Q: The target is a GNAT family N-acetyltransferase from Pseudomonas.

Target sequence: MDTLRPYTLADRDLCLAIFDSNVPHYFDPIERERFSSFLMAPLGHYFVVERDGEVVACGGYLVLSDPSVAELTWGMVKNDRHGGGLGRFLTQARLDVMKSLPGVTRAYINTSQRVQGFYSTIGFAVTSVEVDGHGRGIDSVKMELTIS

Starting minibinder: SEIEEVIKMAEEILEELGEADPERKKYEEEIKKEMKEMVKEALESGEQDADEVKSKLKELKKNMREELKKPNPDYSAIYRSLLEIILGKPLRR

Computed backbone of the complex, before any changes:
């Protein structure tokens, strides 16, 4: 059974291990320090997903300066657990929270060409692409979804 | 050196924050190590100007001390401001 719970600093090393399991295919090593720093003081709200007592995924959301928009932040699944529905669970759980927030009408994500196909299946549409925007070989693919 | 001076200023902010927030104190040495690498990268690449970073760190230290006097300080905001000053950009992907 998969459950979403708030991230705490006690989860930091586990979340870094999840990040590391997704290097280099999904994240460039240069992003590690930014994620590590984010975990010390997450912007917005950050969560972990537990399966059978194990932390197997993490991700959050942040209401932006345009308060009608909320960003999905630093979403990832332990690499050996890909393809088992955790990514969809994590994403839908965060979208459901966003839908409950007054005034939020759009979800935004800065993802990569490695993951954009997944978000497209949920209904996100690409708004811009920056080649190598996340590091060598990993593009910055910005996507949006209308949620109300 | 300019890099060492910025690192020292940033470490002083982290130490003062860690004295006020025991939960973050637990990770202080790891954070200092990571922050040192970020400062070196930002200044050696030329993406950040050392004098501008120092000026912003001085202002942050002042603002931190006023924030820490409040009954419910926002420790995360202080830490986030420190890292954003060093990086010159938000802690978003």
């Amino acid at each position: 059974m998969d459950t979403l719970r708030p991230y705490t600093l006690a989860d930091r090393d586990l979340c870094l291990a999840i990040f590391d399991s997704n290097v280099p295919h999904y994240f460039d090593p240069i992003e590690r320090e930014r994620f590590s720093s984010f975990l010390m003081a997450p912007l917005g709200h950050y969560f972990v997903v537990e399966r059978d007592g194990e932390v197997v995924a993490c991700g959050g959301y942040l209401v932006l300066s345009d308060p009608s928009v909320a960003e999905l932040t630093w979403g990832m699944v332990k690499n050996d657990r890909h393809g088992g529905g955790l990514g969809r669970f994590l994403t839908q759980a965060r979208l459901d929270v966003m839908k409950s927030l007054p005034g939020v009408t759009r979800a935004y994500i800065n993802t990569s060409q490695r993951v954009q196909g997944f978000y497209s299946t949920i209904g996100f549409a690409v708004t811009s692409v920056e080649v190598d925007g996340h590091g060598r070989g990993i593009d910055s693919v910005k996507m949006e979804l209308t949620i109300s | 050196s300019e890099i060492e001076e910025v690192i020292k200023m940033a470490e002083e902010i982290l130490e003062e924050l860690g004295e006020a927030d025991p939960e973050r104190k637990k990770y202080e040495e790891e954070i200092k190590k990571e922050m040192k690498e970020m400062v070196k990268e930002a200044l050696e690449s030329g993406e950040q100007d050392a004098d501008e970073v120092k000026s912003k760190l001085k202002e942050l230290k002042k603002n931190m001390r006023e924030e820490l006097k409040k009954p419910n300080p926002d420790y995360s905001a202080i830490y986030r401001s420190l890292l954003e000053i060093i990086l010159g950009k938000p802690l978003r992907r």

A: The complexes are computer models, so every structure and binding outcome here is predicted rather than measured.

Q: Is the binder's L83E+L91K variant predicted to lose affinity for the target?

A: Yes, a great deal. Binder L83, in helix 4, and L91, in the tail loop, both rest against target S37. With charges in their place, the model cannot settle on how the binder sits. This patch may prefer nonpolar partners, though the two mutations cannot be judged separately. The starting design remains the running best.

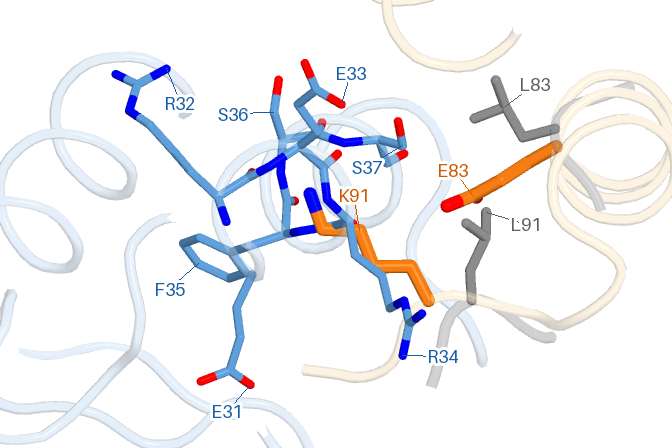
L83E+L91K laid onto the earlier pose near target R34 and S37, with old side chains gray, new ones orange and target residues blue. Throughout, dashed lines are the polar contacts of just the one model drawn; only those that persist from model to model count as bonds in the text.

Q: How's predicted binding affected by R93I?

A: Negatively, so the mutation is dropped. The binder's terminal arginine lies against target F27, W74 and H134, forms a salt bridge with target E31 and hydrogen-bonds to the backbone of target Y26. Isoleucine yields no reliable placement, probably because a short hydrocarbon offers neither the reach nor the polar tip this site uses.

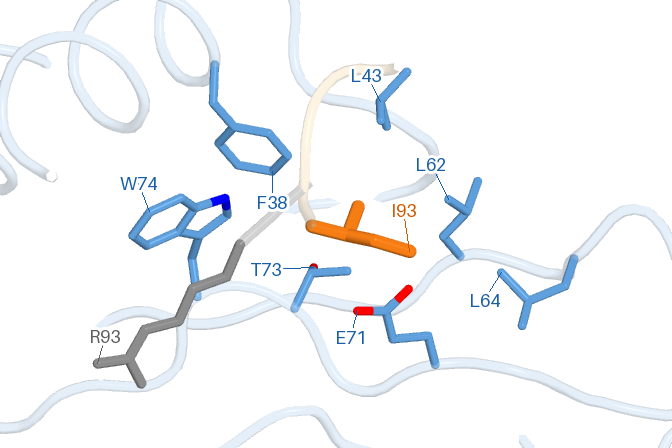
R93I laid onto the earlier pose, with target L62, E71, T73 and W74.

Q: How does K33E+E34T compare with the running best in predicted affinity?

A: It outperforms it by a wide margin and becomes the running best. Both mutations are in helix 2. Binder position 33 has no lasting target contact before or after. Position 34 gives up a salt bridge with target R12, and the threonine instead touches and hydrogen-bonds to target E33.

The binder also shifts: its K26 pairs with target D13, while its Y27 packs against target R12 and hydrogen-bonds to D13. This new seating may explain the gain, but neither mutation can take the credit alone.

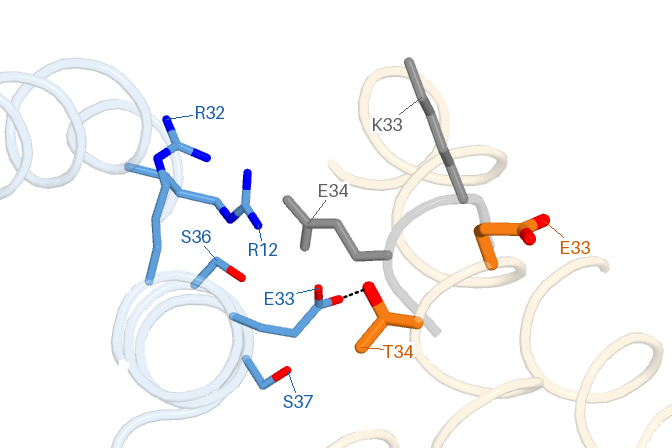
K33E+E34T, with target R12, E33 and S37.

Q: How would L83N change the binder's modelled engagement with the target?

A: It weakens engagement sharply and is not kept. In this background, leucine and asparagine alike only graze target S37. Despite some new contacts elsewhere, binder K26 and Y27 lose their bonds to target D13, and binder R92 loses its backbone hydrogen bond to target R34. The leucine may support the binder's own packing in a way a polar side chain cannot.

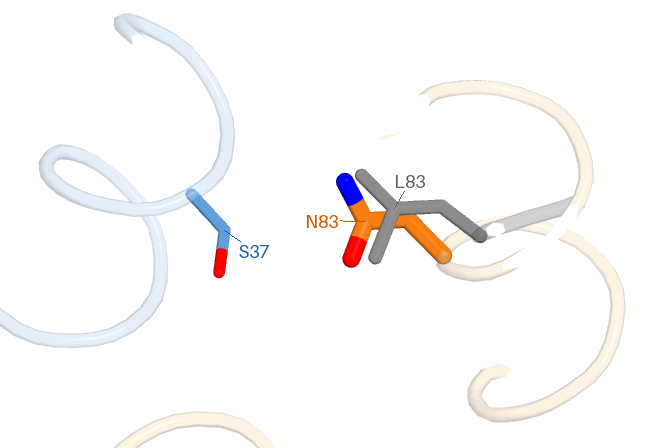
L83N beside target S37.

Q: Up, down or flat: how does M38N+L91Y affect predicted binding?

A: Far down, leaving the running best unchanged. Binder M38, in helix 2, brushes target S37, while asparagine makes no persistent contact. At binder position 91, tyrosine trades leucine's packing on target R34 and S37 for target F38 and L43, plus a hydrogen bond to the backbone of target A41. Binder T34 and R92 each lose a hydrogen bond. The ring may displace the tail, or losing methionine may loosen the binder's core.

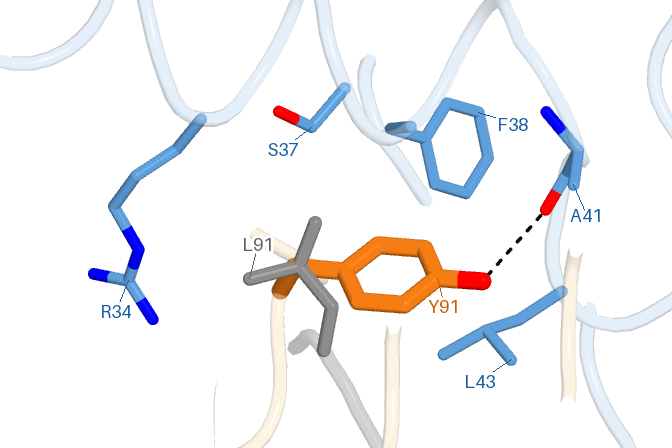
L91Y, with target R34, S37, F38, A41 and L43.

Q: Should S76K be considered a predicted downgrade from the running best?

A: Yes, a large one, and serine stays. Binder S76, in helix 4, sits against target A41, which lysine hardly reaches. The binder shifts, its K26 and Y27 lose their bonds to target D13, and its E41 ends up near the like-charged target E33. A long, charged side chain seems to fit poorly where the two surfaces come this close.

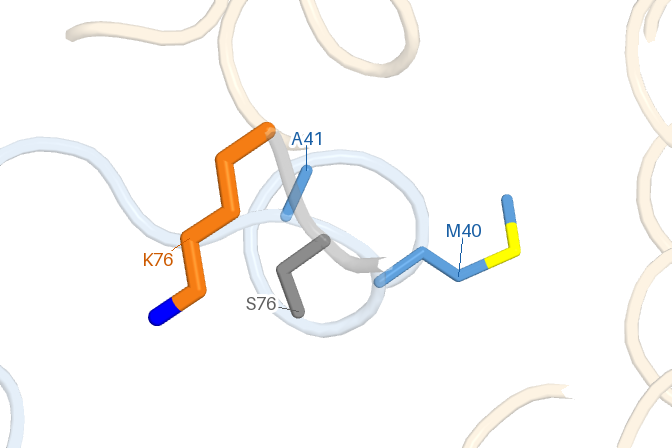
S76K, with target M40 and A41.

Q: Is E37K expected to lose affinity for the target?

A: No, it gains predicted affinity and is carried forward. The glutamate at position 37 of the binder's helix 2 has no stable partner, whereas lysine forms a salt bridge with target E33. Placing an opposite charge beside that acid plausibly helps in this background.

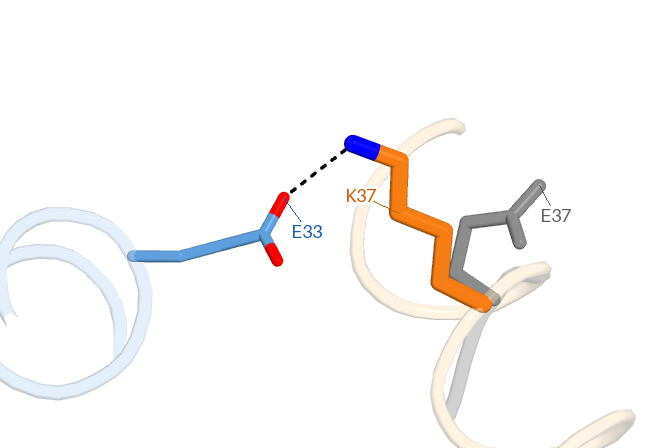
E37K beside target E33.

Q: How's modelled binding affected by I31A?

A: Positively, and it joins the running best. Binder I31, in helix 2, packs against target M40, but alanine keeps no regular target contact. Packing also disappears between binder T34 and target E33, and between binder S76 and target A41. These losses do not explain the gain, though a smaller side chain might relieve crowding.

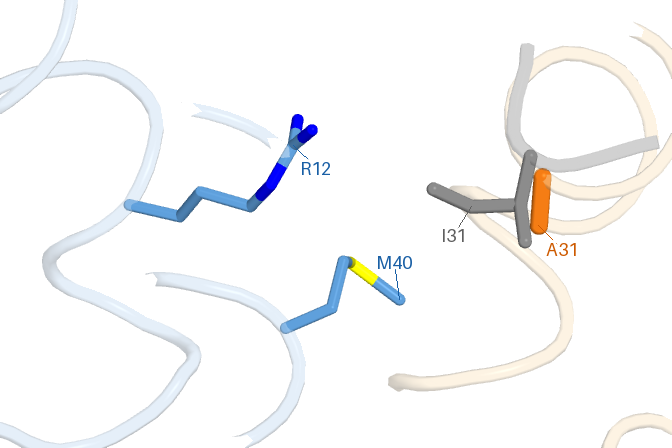
I31A, with target R12 and M40.

Q: How does R24K compare with the running best in expected affinity?

A: It falls short, so arginine stays. Binder R24, in helix 2, spans target L9 and M40 and hydrogen-bonds to the M40 backbone. Lysine retains only the M40 packing, and binder Y27 loses its hydrogen bond to target D13. With the charge unchanged, arginine's reach and broad hydrogen-bonding tip are the likely advantage.

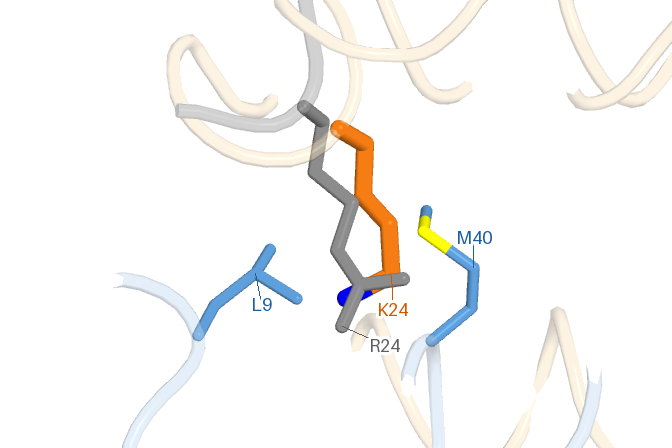
R24K, with target L9 and M40.

Q: How would E23R+K37E change predicted engagement?

A: It leaves engagement about the same, and the running best stands. Binder E23, in helix 2, touches target L9 and A10, while arginine touches only L9. Glutamate at binder position 37 gives up the salt bridge with target E33. Either both changes matter little or they offset each other.

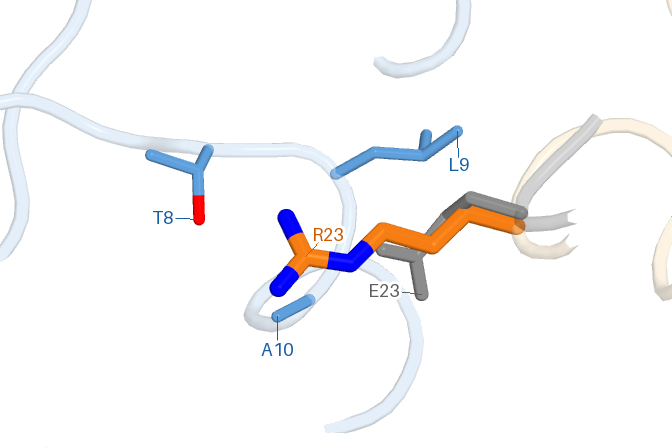
E23R, with target T8, L9 and A10.

Q: Does Y79L send predicted binding up, down or leave it flat?

A: Steeply down, and it is discarded. Tyrosine and leucine at this helix 4 position both contact target M40 and A41. However, binder E23, R24 and Y27 lose packing on target A10, L9 and R12, respectively. Binder E30 and K89 also approach like charges, target D13 and R34. The aromatic ring may hold the binder at an angle that lets helix 2 fit.

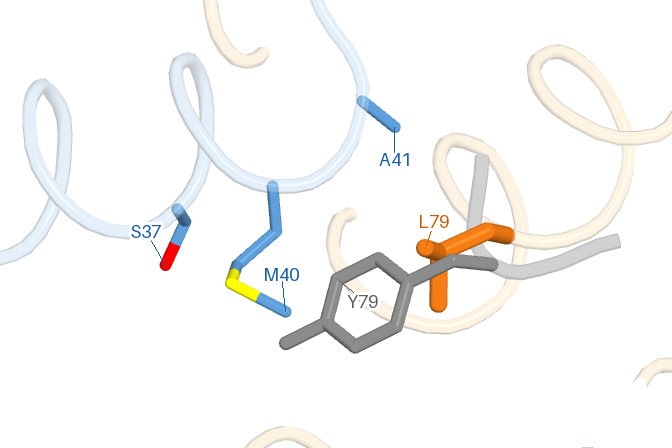
Y79L, with target S37, M40 and A41.

Q: Is E30N a downgrade in the predictions?

A: Yes, a severe one, so glutamate is retained. Binder E30, in helix 2, forms a salt bridge with target R12. Asparagine still hydrogen-bonds to that arginine, but it is shorter and neutral. With no other contact changing, the lost charge pairing is the likeliest cause.

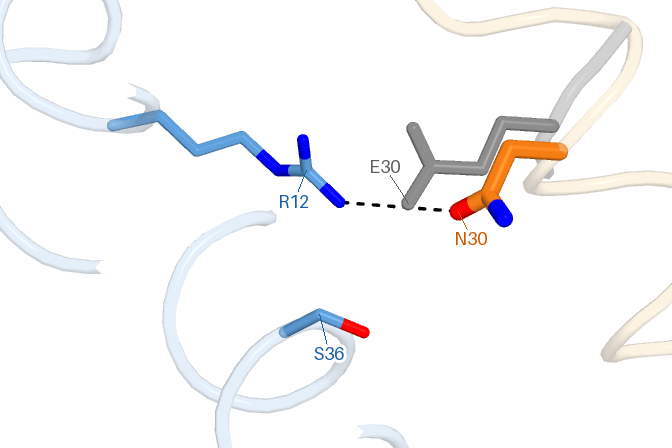
E30N, with target R12 and S36.

Q: Does K37E on its own lose predicted affinity?

A: No, it is essentially preserved, and the running best keeps its lysine. The salt bridge with target E33 disappears at little cost. Since E37K helps before I31A is present, its benefit may depend on the background or be less firm than it first appears. This also suggests that E23R is roughly neutral.

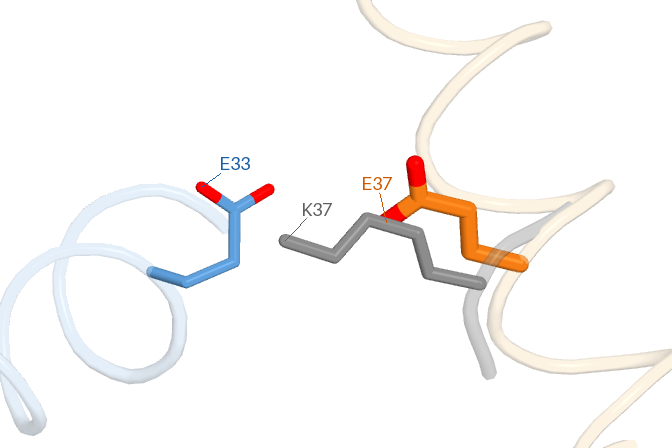
K37E beside target E33.

Q: How's computed binding affected by E23F+L91F?

A: Very negatively, and neither mutation is kept. Binder E23 contacts target L9 and A10, and binder L91 nestles against target R34, S37 and F38. With two phenylalanines, no dependable arrangement emerges. Every variant replacing L91 fares badly, which suggests leucine suits that site, but each also carries a second mutation.

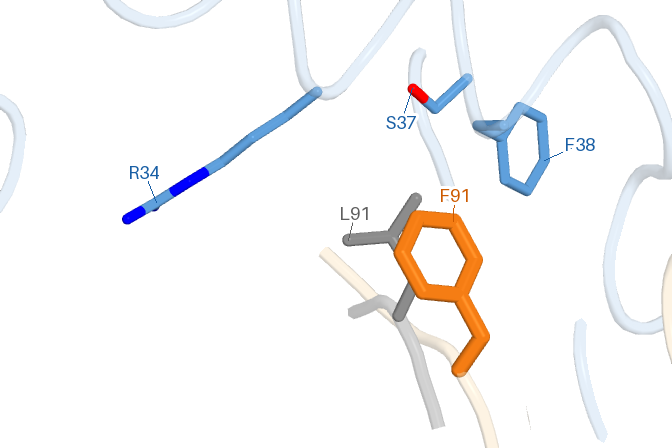
L91F, with target R34, S37 and F38.

Q: How does R93K compare with the running best in modelled affinity?

A: It falls far short, so R93 stays. The arginine lies against target F27, W74 and H134, pairs with target E31 and hydrogen-bonds to the backbone of target N110. Lysine moves to target L62, E71 and T73, forming a salt bridge with E71. Binder P90 and L91 lose packing, and binder R92 nears the positive target R34. As isoleucine also does worse, the site appears to need arginine's flat, charged head, which can stack on rings while donating hydrogen bonds.

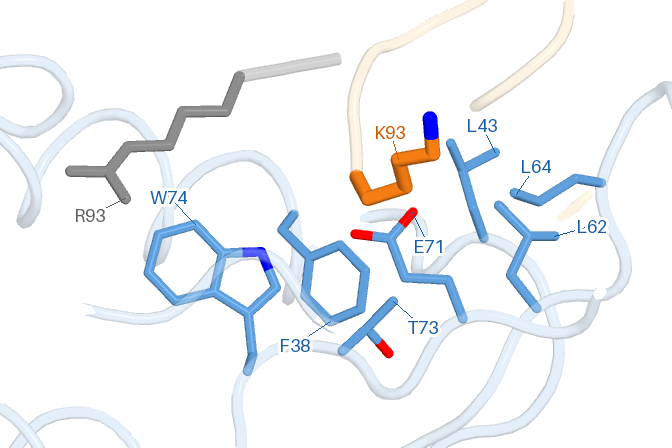
R93K with the old binder laid onto the new pose, showing target L62, E71, T73 and W74.

Q: Which design comes out best overall?

A: The one carrying I31A+K33E+E34T+E37K. It is predicted to bind far better than the start, and its interface is modelled with confidence.

Its sequence: SEIEEVIKMAEEILEELGEADPERKKYEEEAKETMKKMVKEALESGEQDADEVKSKLKELKKNMREELKKPNPDYSAIYRSLLEIILGKPLRR

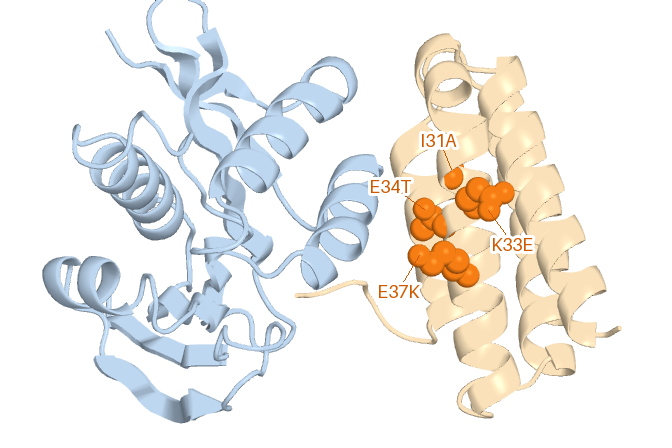
The whole final complex, with the target pale blue, the binder pale orange and side chains that differ from the start as orange spheres.

Q: What does this target want from a binder?

A: On helix 2, the predictions favor arginine at 24 against target L9 and M40, and an acid at 30 facing target R12. Binder K26 and Y27 engage target D13, though neither is tested by mutation. Alanine is preferred to isoleucine at 31, and E33 with T34 is favored as a pair. Binder positions 23 and 37 tolerate either charge.

On helix 4, they favor a small residue at 76, tyrosine at 79 over target M40 and A41, and leucine at 83. The untested binder R80 bonds to the backbone of target A41 and P42.

In the tail, they favor arginine at 93 between target E31 and the aromatic cluster and, less certainly, leucine at 91. Binder R92, also untested, pairs with target E71.

The changes to avoid are lysine in place of R24 or R93, a neutral residue at 30, a long charged one at 76, loss of the ring at 79 and polar residues at 83.